Q: The target is a small secreted protein from Aspergillus: MQLSIVTLLLSAAAPLTAAWNVTAYSNSDCTGYVTSLEGDKVYGCYWLTGVKDIKAMKASDVPEGWRFIAASGTGCDKFLLSGGDGCYTQGQGFQSFTLVGPS

The starting design is a 70-residue minibinder: DEAEKEFAREWFNSVVNASRKAETKEEKREVLEKAKAALERMSSAQEDEEVRRLLRKYIRMLEEMLEELN

The two are predicted to dock like this:
């Protein structure tokens, strides 16, 4: 078992690289994993290219003061739902998301 | 629609704030370049002409900010 030394070095040398996680699901109860993205910044409009029938998105570790925003369009548009951490679902589904930080 | 304009304004303000908090020119450039790419994506997908025009205005503002970093 060589996990102890290598793991300690990786843990000590590997800074936390993700502030938020967004996971897309095929079922409205946030089950049926499809894909996930992680990031630590407010910018970006993330389009789920080639993925259809996303019924739910789960936002995790959204920093305080930020908002997760999911959309049914491909450009962070149409039928927007927003909030902090949680499982989001709507009948129109989702194709893109972004985050907005504090002004 | 007015809600989409307000979203665009808040999003852009947050980008500008993030750029100001960045510690180096390279970090500032990264924020601004990625934000510009996102606005181009949002603009090309947007069907409302007023919202699209606002997004293009923000793109030009980011281009000017990027030129000032050079």
């Amino acid at each position: 078992m060589q996990l102890s030394i290598v793991t300690l070095l990786l843990s000590a040398a590997a800074p936390l690289t993700a502030a938020w996680n967004v996971t897309a699901y095929s079922n409205s109860d946030c089950t049926g994993y499809v894909t996930s993205l992680e990031g630590d910044k407010v910018y970006g409009c993330y389009w789920l290219t080639g993925v259809k029938d996303i019924k739910a998105m789960k936002a995790s570790d959204v920093p305080e003061g930020w908002r997760f925003i999911a959309a049914s369009g491909t450009g962070c548009d149409k039928f927007l739902l927003s909030g902090g951490d949680g499982c989001y679902t709507q009948g129109q589904g989702f194709q893109s998301f972004t985050l907005v930080g504090p002004s | 629609d007015e809600a989409e304009k307000e979203f665009a304004r808040e999003w852009f303000n947050s980008v500008v704030n993030a750029s100001r908090k960045a510690e180096t020119k390279e970090e500032k450039r990264e924020v601004l370049e990625k934000a510009k790419a996102a606005l181009e994506r949002m603009s090309s997908a947007q069907e409302d002409e007023e919202v699209r025009r606002l997004l293009r205005k923000y793109i030009r503002m980011l281009e000017e900010m990027l030129e000032e970093l050079n």

Where do they meet?

A: Two binder helices cover a site formed by target strand residues, including I69, T98 and V100, and target loops around Y43, T74 and P102. Every structure and outcome here is computed, with no binding measured.

Q: If we swap in E10L and W11F on helix 1, does the binder hold on any differently?

A: Yes, its predicted hold weakens. Binder E10 forms a salt bridge with target R67, while binder W11 lies against target Y43, G44, T98 and V100 and hydrogen-bonds to T98. The variant has no reliable pose, and neither swap can be singled out. The start remains the incumbent, our best design so far.

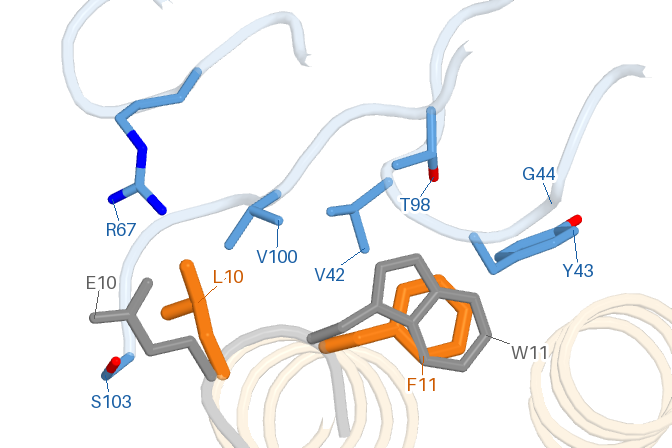
W11F and E10L are overlaid on the earlier pose near target Y43, R67 and T98, with old side chains gray, new ones orange and target residues blue. Dashes in these pictures mark polar contacts in a single prediction; only those that persist from model to model count as bonds in the text.

Q: What do W11Q and A45Q do to affinity?

A: They reduce predicted affinity. Binder A45, on helix 2, only grazes target T74, G75 and D77. Losing the broad tryptophan ring is a plausible cause, though the pair leaves that unproven.

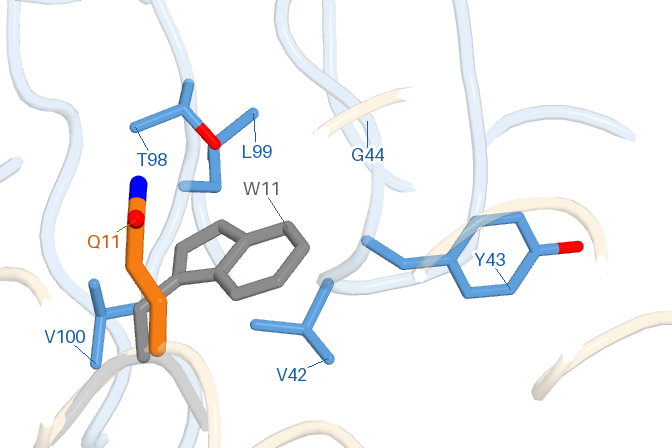
W11Q is overlaid on the earlier pose near target Y43, T98 and V100.

Q: Suppose we introduce E10V alone. What happens to binding?

A: Predicted binding decreases. Valine cannot pair with the charge of target R67, which suggests that the salt bridge helps support the starting pose.

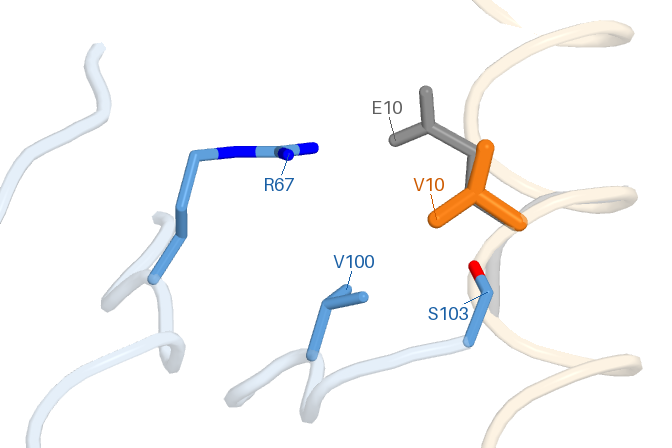
E10V is overlaid on the earlier pose near target R67.

Q: Do K34I and A38S, on helix 2, make the binder stick better?

A: No, modelled binding stays roughly where it is. Binder K34 rests on target Y43, whereas isoleucine only brushes target K41, Y43 and G44. Serine keeps alanine's packing against target G44 and C45 and adds a hydrogen bond to the C45 backbone. Neither swap is kept.

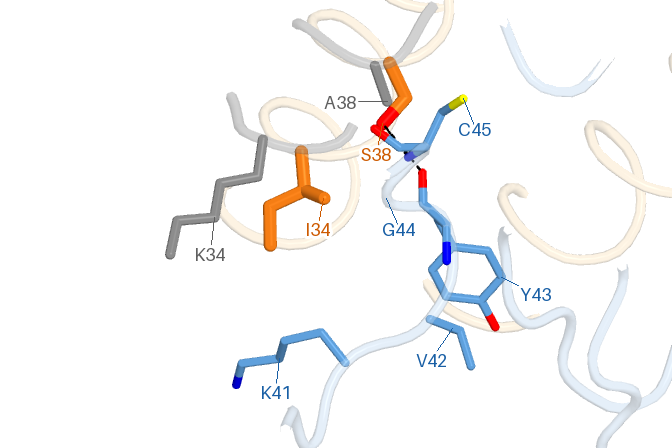
A38S and K34I are shown with target K41, Y43, G44 and C45.

Q: If we swap in N17M, does the hold change?

A: Yes, it is predicted to loosen. Binder N17 hydrogen-bonds to the backbone of target P102, a bond that methionine's side chain presumably cannot replace.

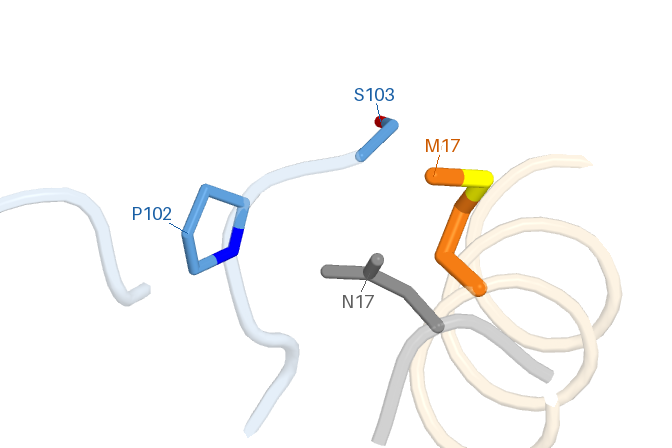
N17M is shown beside target P102 and S103.

Q: What do A38E and A45V do to affinity?

A: They lower it in the prediction. Binder A38 sits against target G44 and C45, where a longer, charged side chain may not fit, although the valine could also contribute.

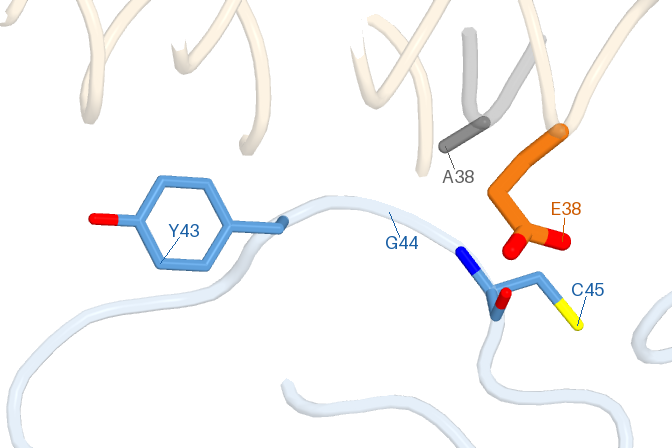
A38E is shown beside target G44 and C45.

Q: Say we introduce V15F and A45Q. What happens?

A: Computed binding decreases. Binder V15 touches target Y43, and phenylalanine might crowd that ring. With no dependable pose and two swaps, this is only an inference.

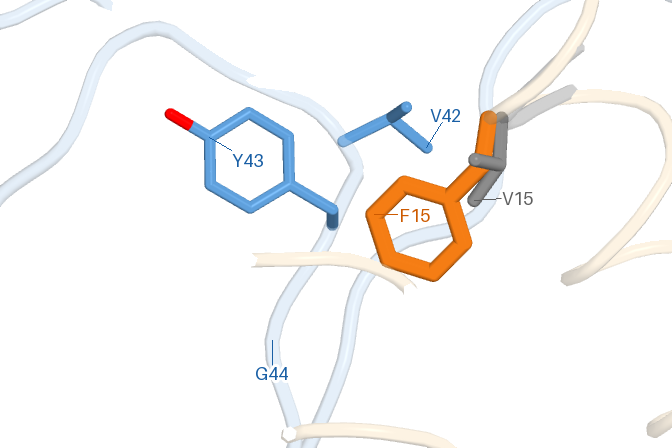
V15F is overlaid on the earlier pose near target Y43.

Q: Do S14V and R41N make it stick better?

A: No, predicted binding is worse. Binder S14 hydrogen-bonds to the backbone of target G101, while binder R41 leans on target W47 and hydrogen-bonds to target T74. Valine lacks the hydroxyl and asparagine lacks the reach, so either could be responsible.

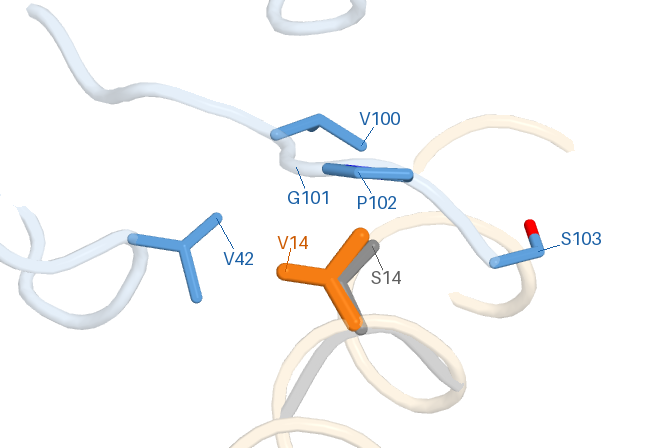
S14V is overlaid on the earlier pose near target G101.

Q: If we swap in A38S by itself, is the hold any different?

A: Yes, it is modelled as weaker. Even a small polar group may be costly against target G44 and C45. Since the same swap is about neutral alongside K34I, the isoleucine appears to compensate.

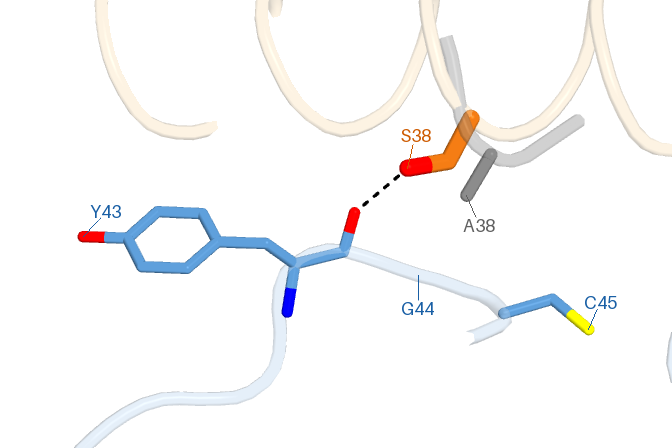
A38S is shown beside target G44 and C45.

Q: What do E4Q and K34I do to affinity?

A: They raise predicted affinity greatly, giving a new incumbent. Binder E4 only skims target D77 and K78, whereas glutamine hydrogen-bonds to the K78 backbone. Binder position 34 shifts its packing from target Y43 to target K41, which also gains a salt bridge with binder E30. Each swap may relieve repulsion between like charges, near target D77 and K41 respectively, but this step does not divide the credit. Meanwhile, binder F7, E10 and N17 lose their respective contacts with target T98, R67 and P102.

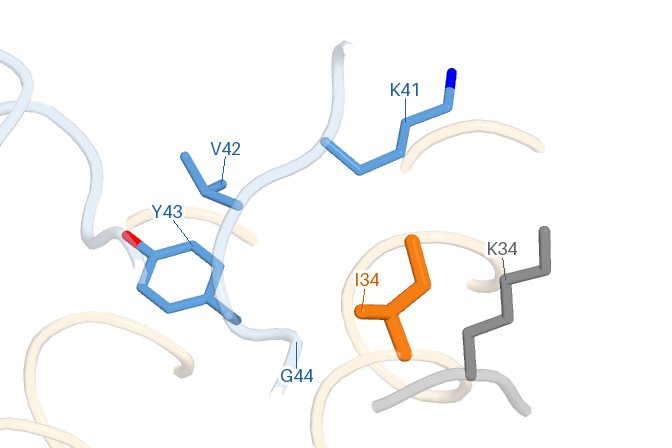
K34I is shown with target K41 and Y43.

Q: Suppose we add F7W and S14I to that incumbent. What happens to binding?

A: Predicted binding drops sharply. In the incumbent, binder F7 nestles against target I69 and L80, and binder S14 now touches and hydrogen-bonds to target Y43. Both replacements are larger, and isoleucine has no hydroxyl, so crowding or lost bonding could explain it.

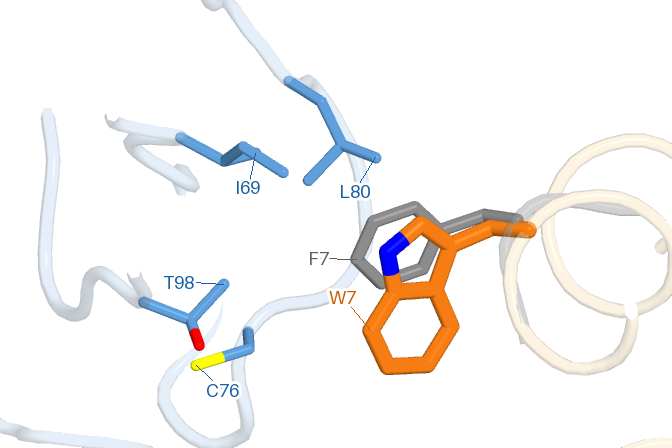
F7W is overlaid on the earlier pose near target I69 and L80.

Q: Do V31I and S43L, on helix 2, make the binder stick better?

A: Yes, predicted binding improves, and both join the incumbent. Binder position 31 meets target Y43 before and after, and binder position 43 has no consistent target contact either way. Packing against target T74 passes from binder R41 to binder A45. These contacts do not clearly explain the gain.

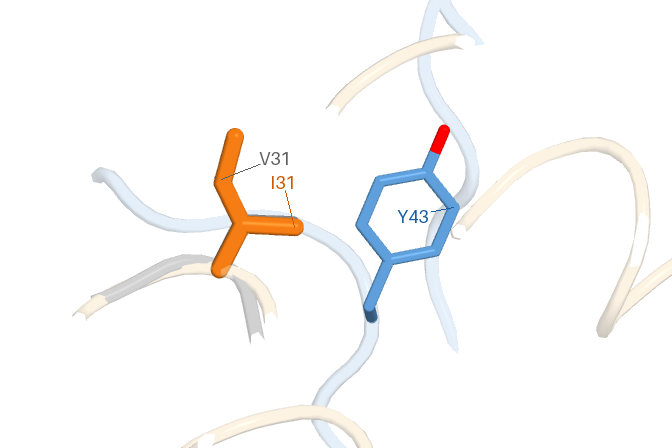
V31I is shown beside target Y43.

Q: If we swap in K21E and M42V, does it hold on differently?

A: Yes, the computed hold is far weaker. Binder M42 rests on target C45, which a short, branched valine may not reach. Binder K21 has only glancing contact with target P102 and S103, but its charge reversal could matter too.

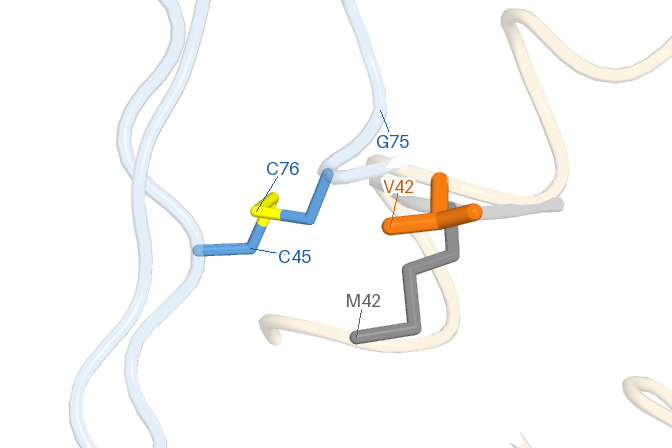
M42V is overlaid on the earlier pose near target C45.

Q: What does S14F do to affinity?

A: It greatly reduces predicted affinity. This step isolates binder S14, suggesting that its place beside target Y43 calls for small size, a hydroxyl, or both.

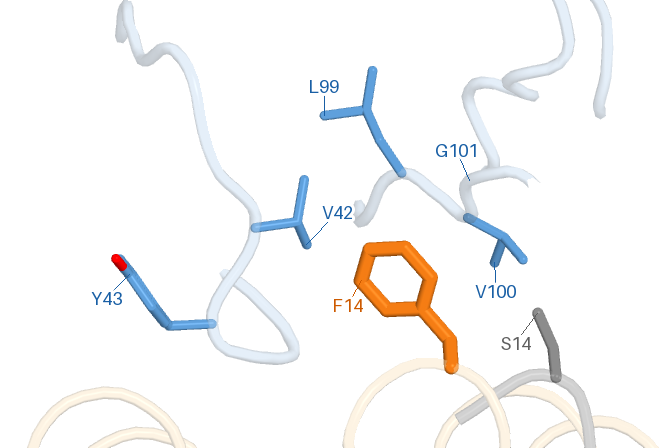
S14F is shown with target Y43, V100 and G101.

Q: Say we introduce S14L and I34K. What happens?

A: Modelled binding falls steeply. Leucine removes the hydroxyl beside target Y43, and lysine restores a positive charge where binder I34 meets target K41. Either may hurt, and no trustworthy pose emerges.

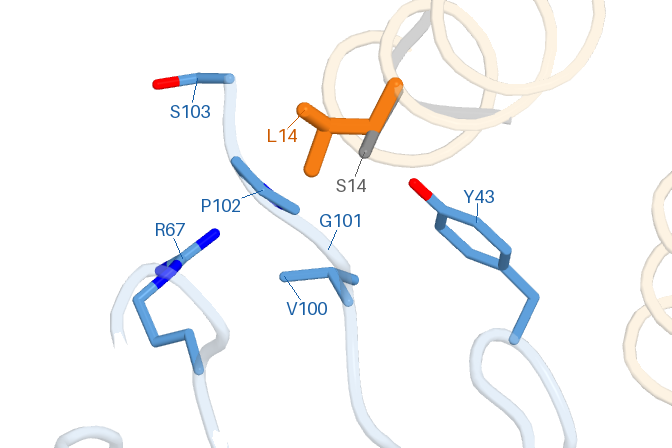
S14L is overlaid on the earlier pose near target Y43 and G101.

Q: Does N17R make the binder stick better?

A: Yes, it improves predicted binding and joins the incumbent. Binder N17 has no lasting target contact by now, whereas arginine lies against target S103 and hydrogen-bonds to its backbone. The longer side chain probably spans a gap that asparagine cannot.

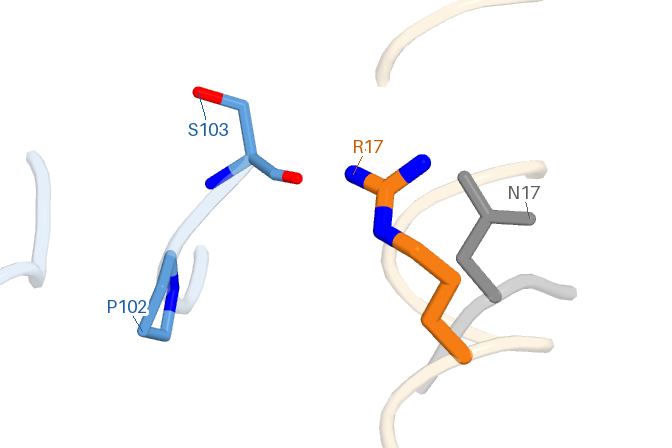
N17R is shown beside target P102 and S103.

Q: If we swap in E30A and I31V, does the hold change?

A: Yes, it is predicted to be much weaker. Alanine gives up binder E30's packing and salt bridge with target K41, while binder I31 now only grazes target Y43. The lost bridge seems the likelier cause, though it is not isolated.

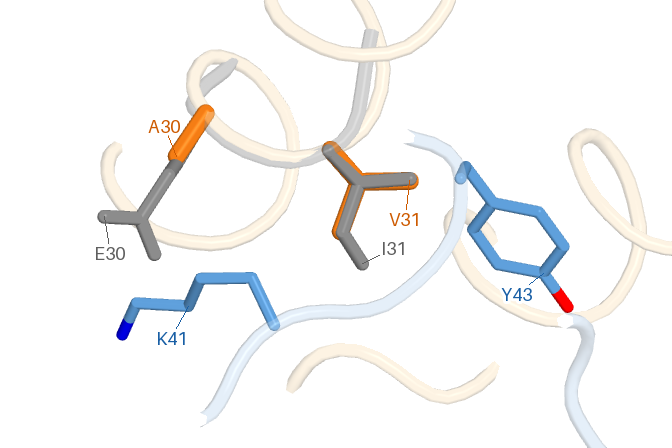
E30A and I31V are overlaid on the earlier pose near target K41 and Y43.

Q: Which design is best overall?

A: The incumbent carrying E4Q, N17R, V31I, K34I and S43L, which has a confidently modelled interface and is predicted to bind far better than the start: DEAQKEFAREWFNSVVRASRKAETKEEKREILEIAKAALERMLSAQEDEEVRRLLRKYIRMLEEMLEELN

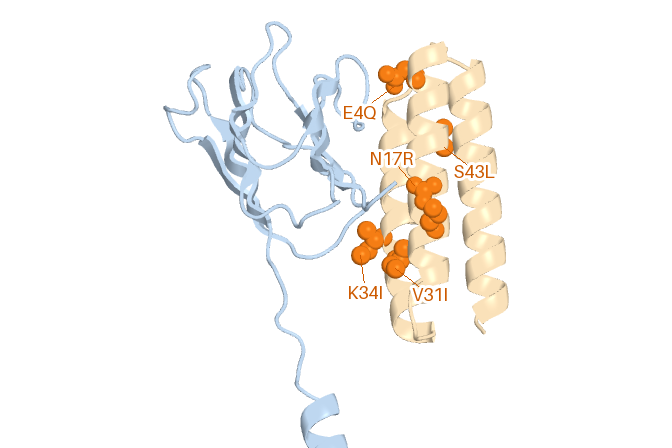
The whole complex shows the target in pale blue and the binder in pale orange, with side chains that differ from the start as orange spheres.

Q: What does this target want from a binder?

A: On helix 1, the predictions favor aromatic F7 against target I69 and L80, and W11 against target Y43, T98 and V100. Compact binder residues S14, V15 and A18 surround target Y43. Binder Q4 and R17 supply hydrogen bonds to the target backbone at K78 and S103.

On helix 2, they favor acidic E30 and hydrophobic I34 beside target K41, tiny A38 and flexible M42 against target C45, and long R41 reaching target W47 and T74. Several of these preferences rest on paired swaps or contacts alone.

The clearest things to avoid, by these predictions, are bulky hydrophobic residues at binder position 14 and larger or polar ones at 38. A positive charge facing target K41 is probably unfavorable too.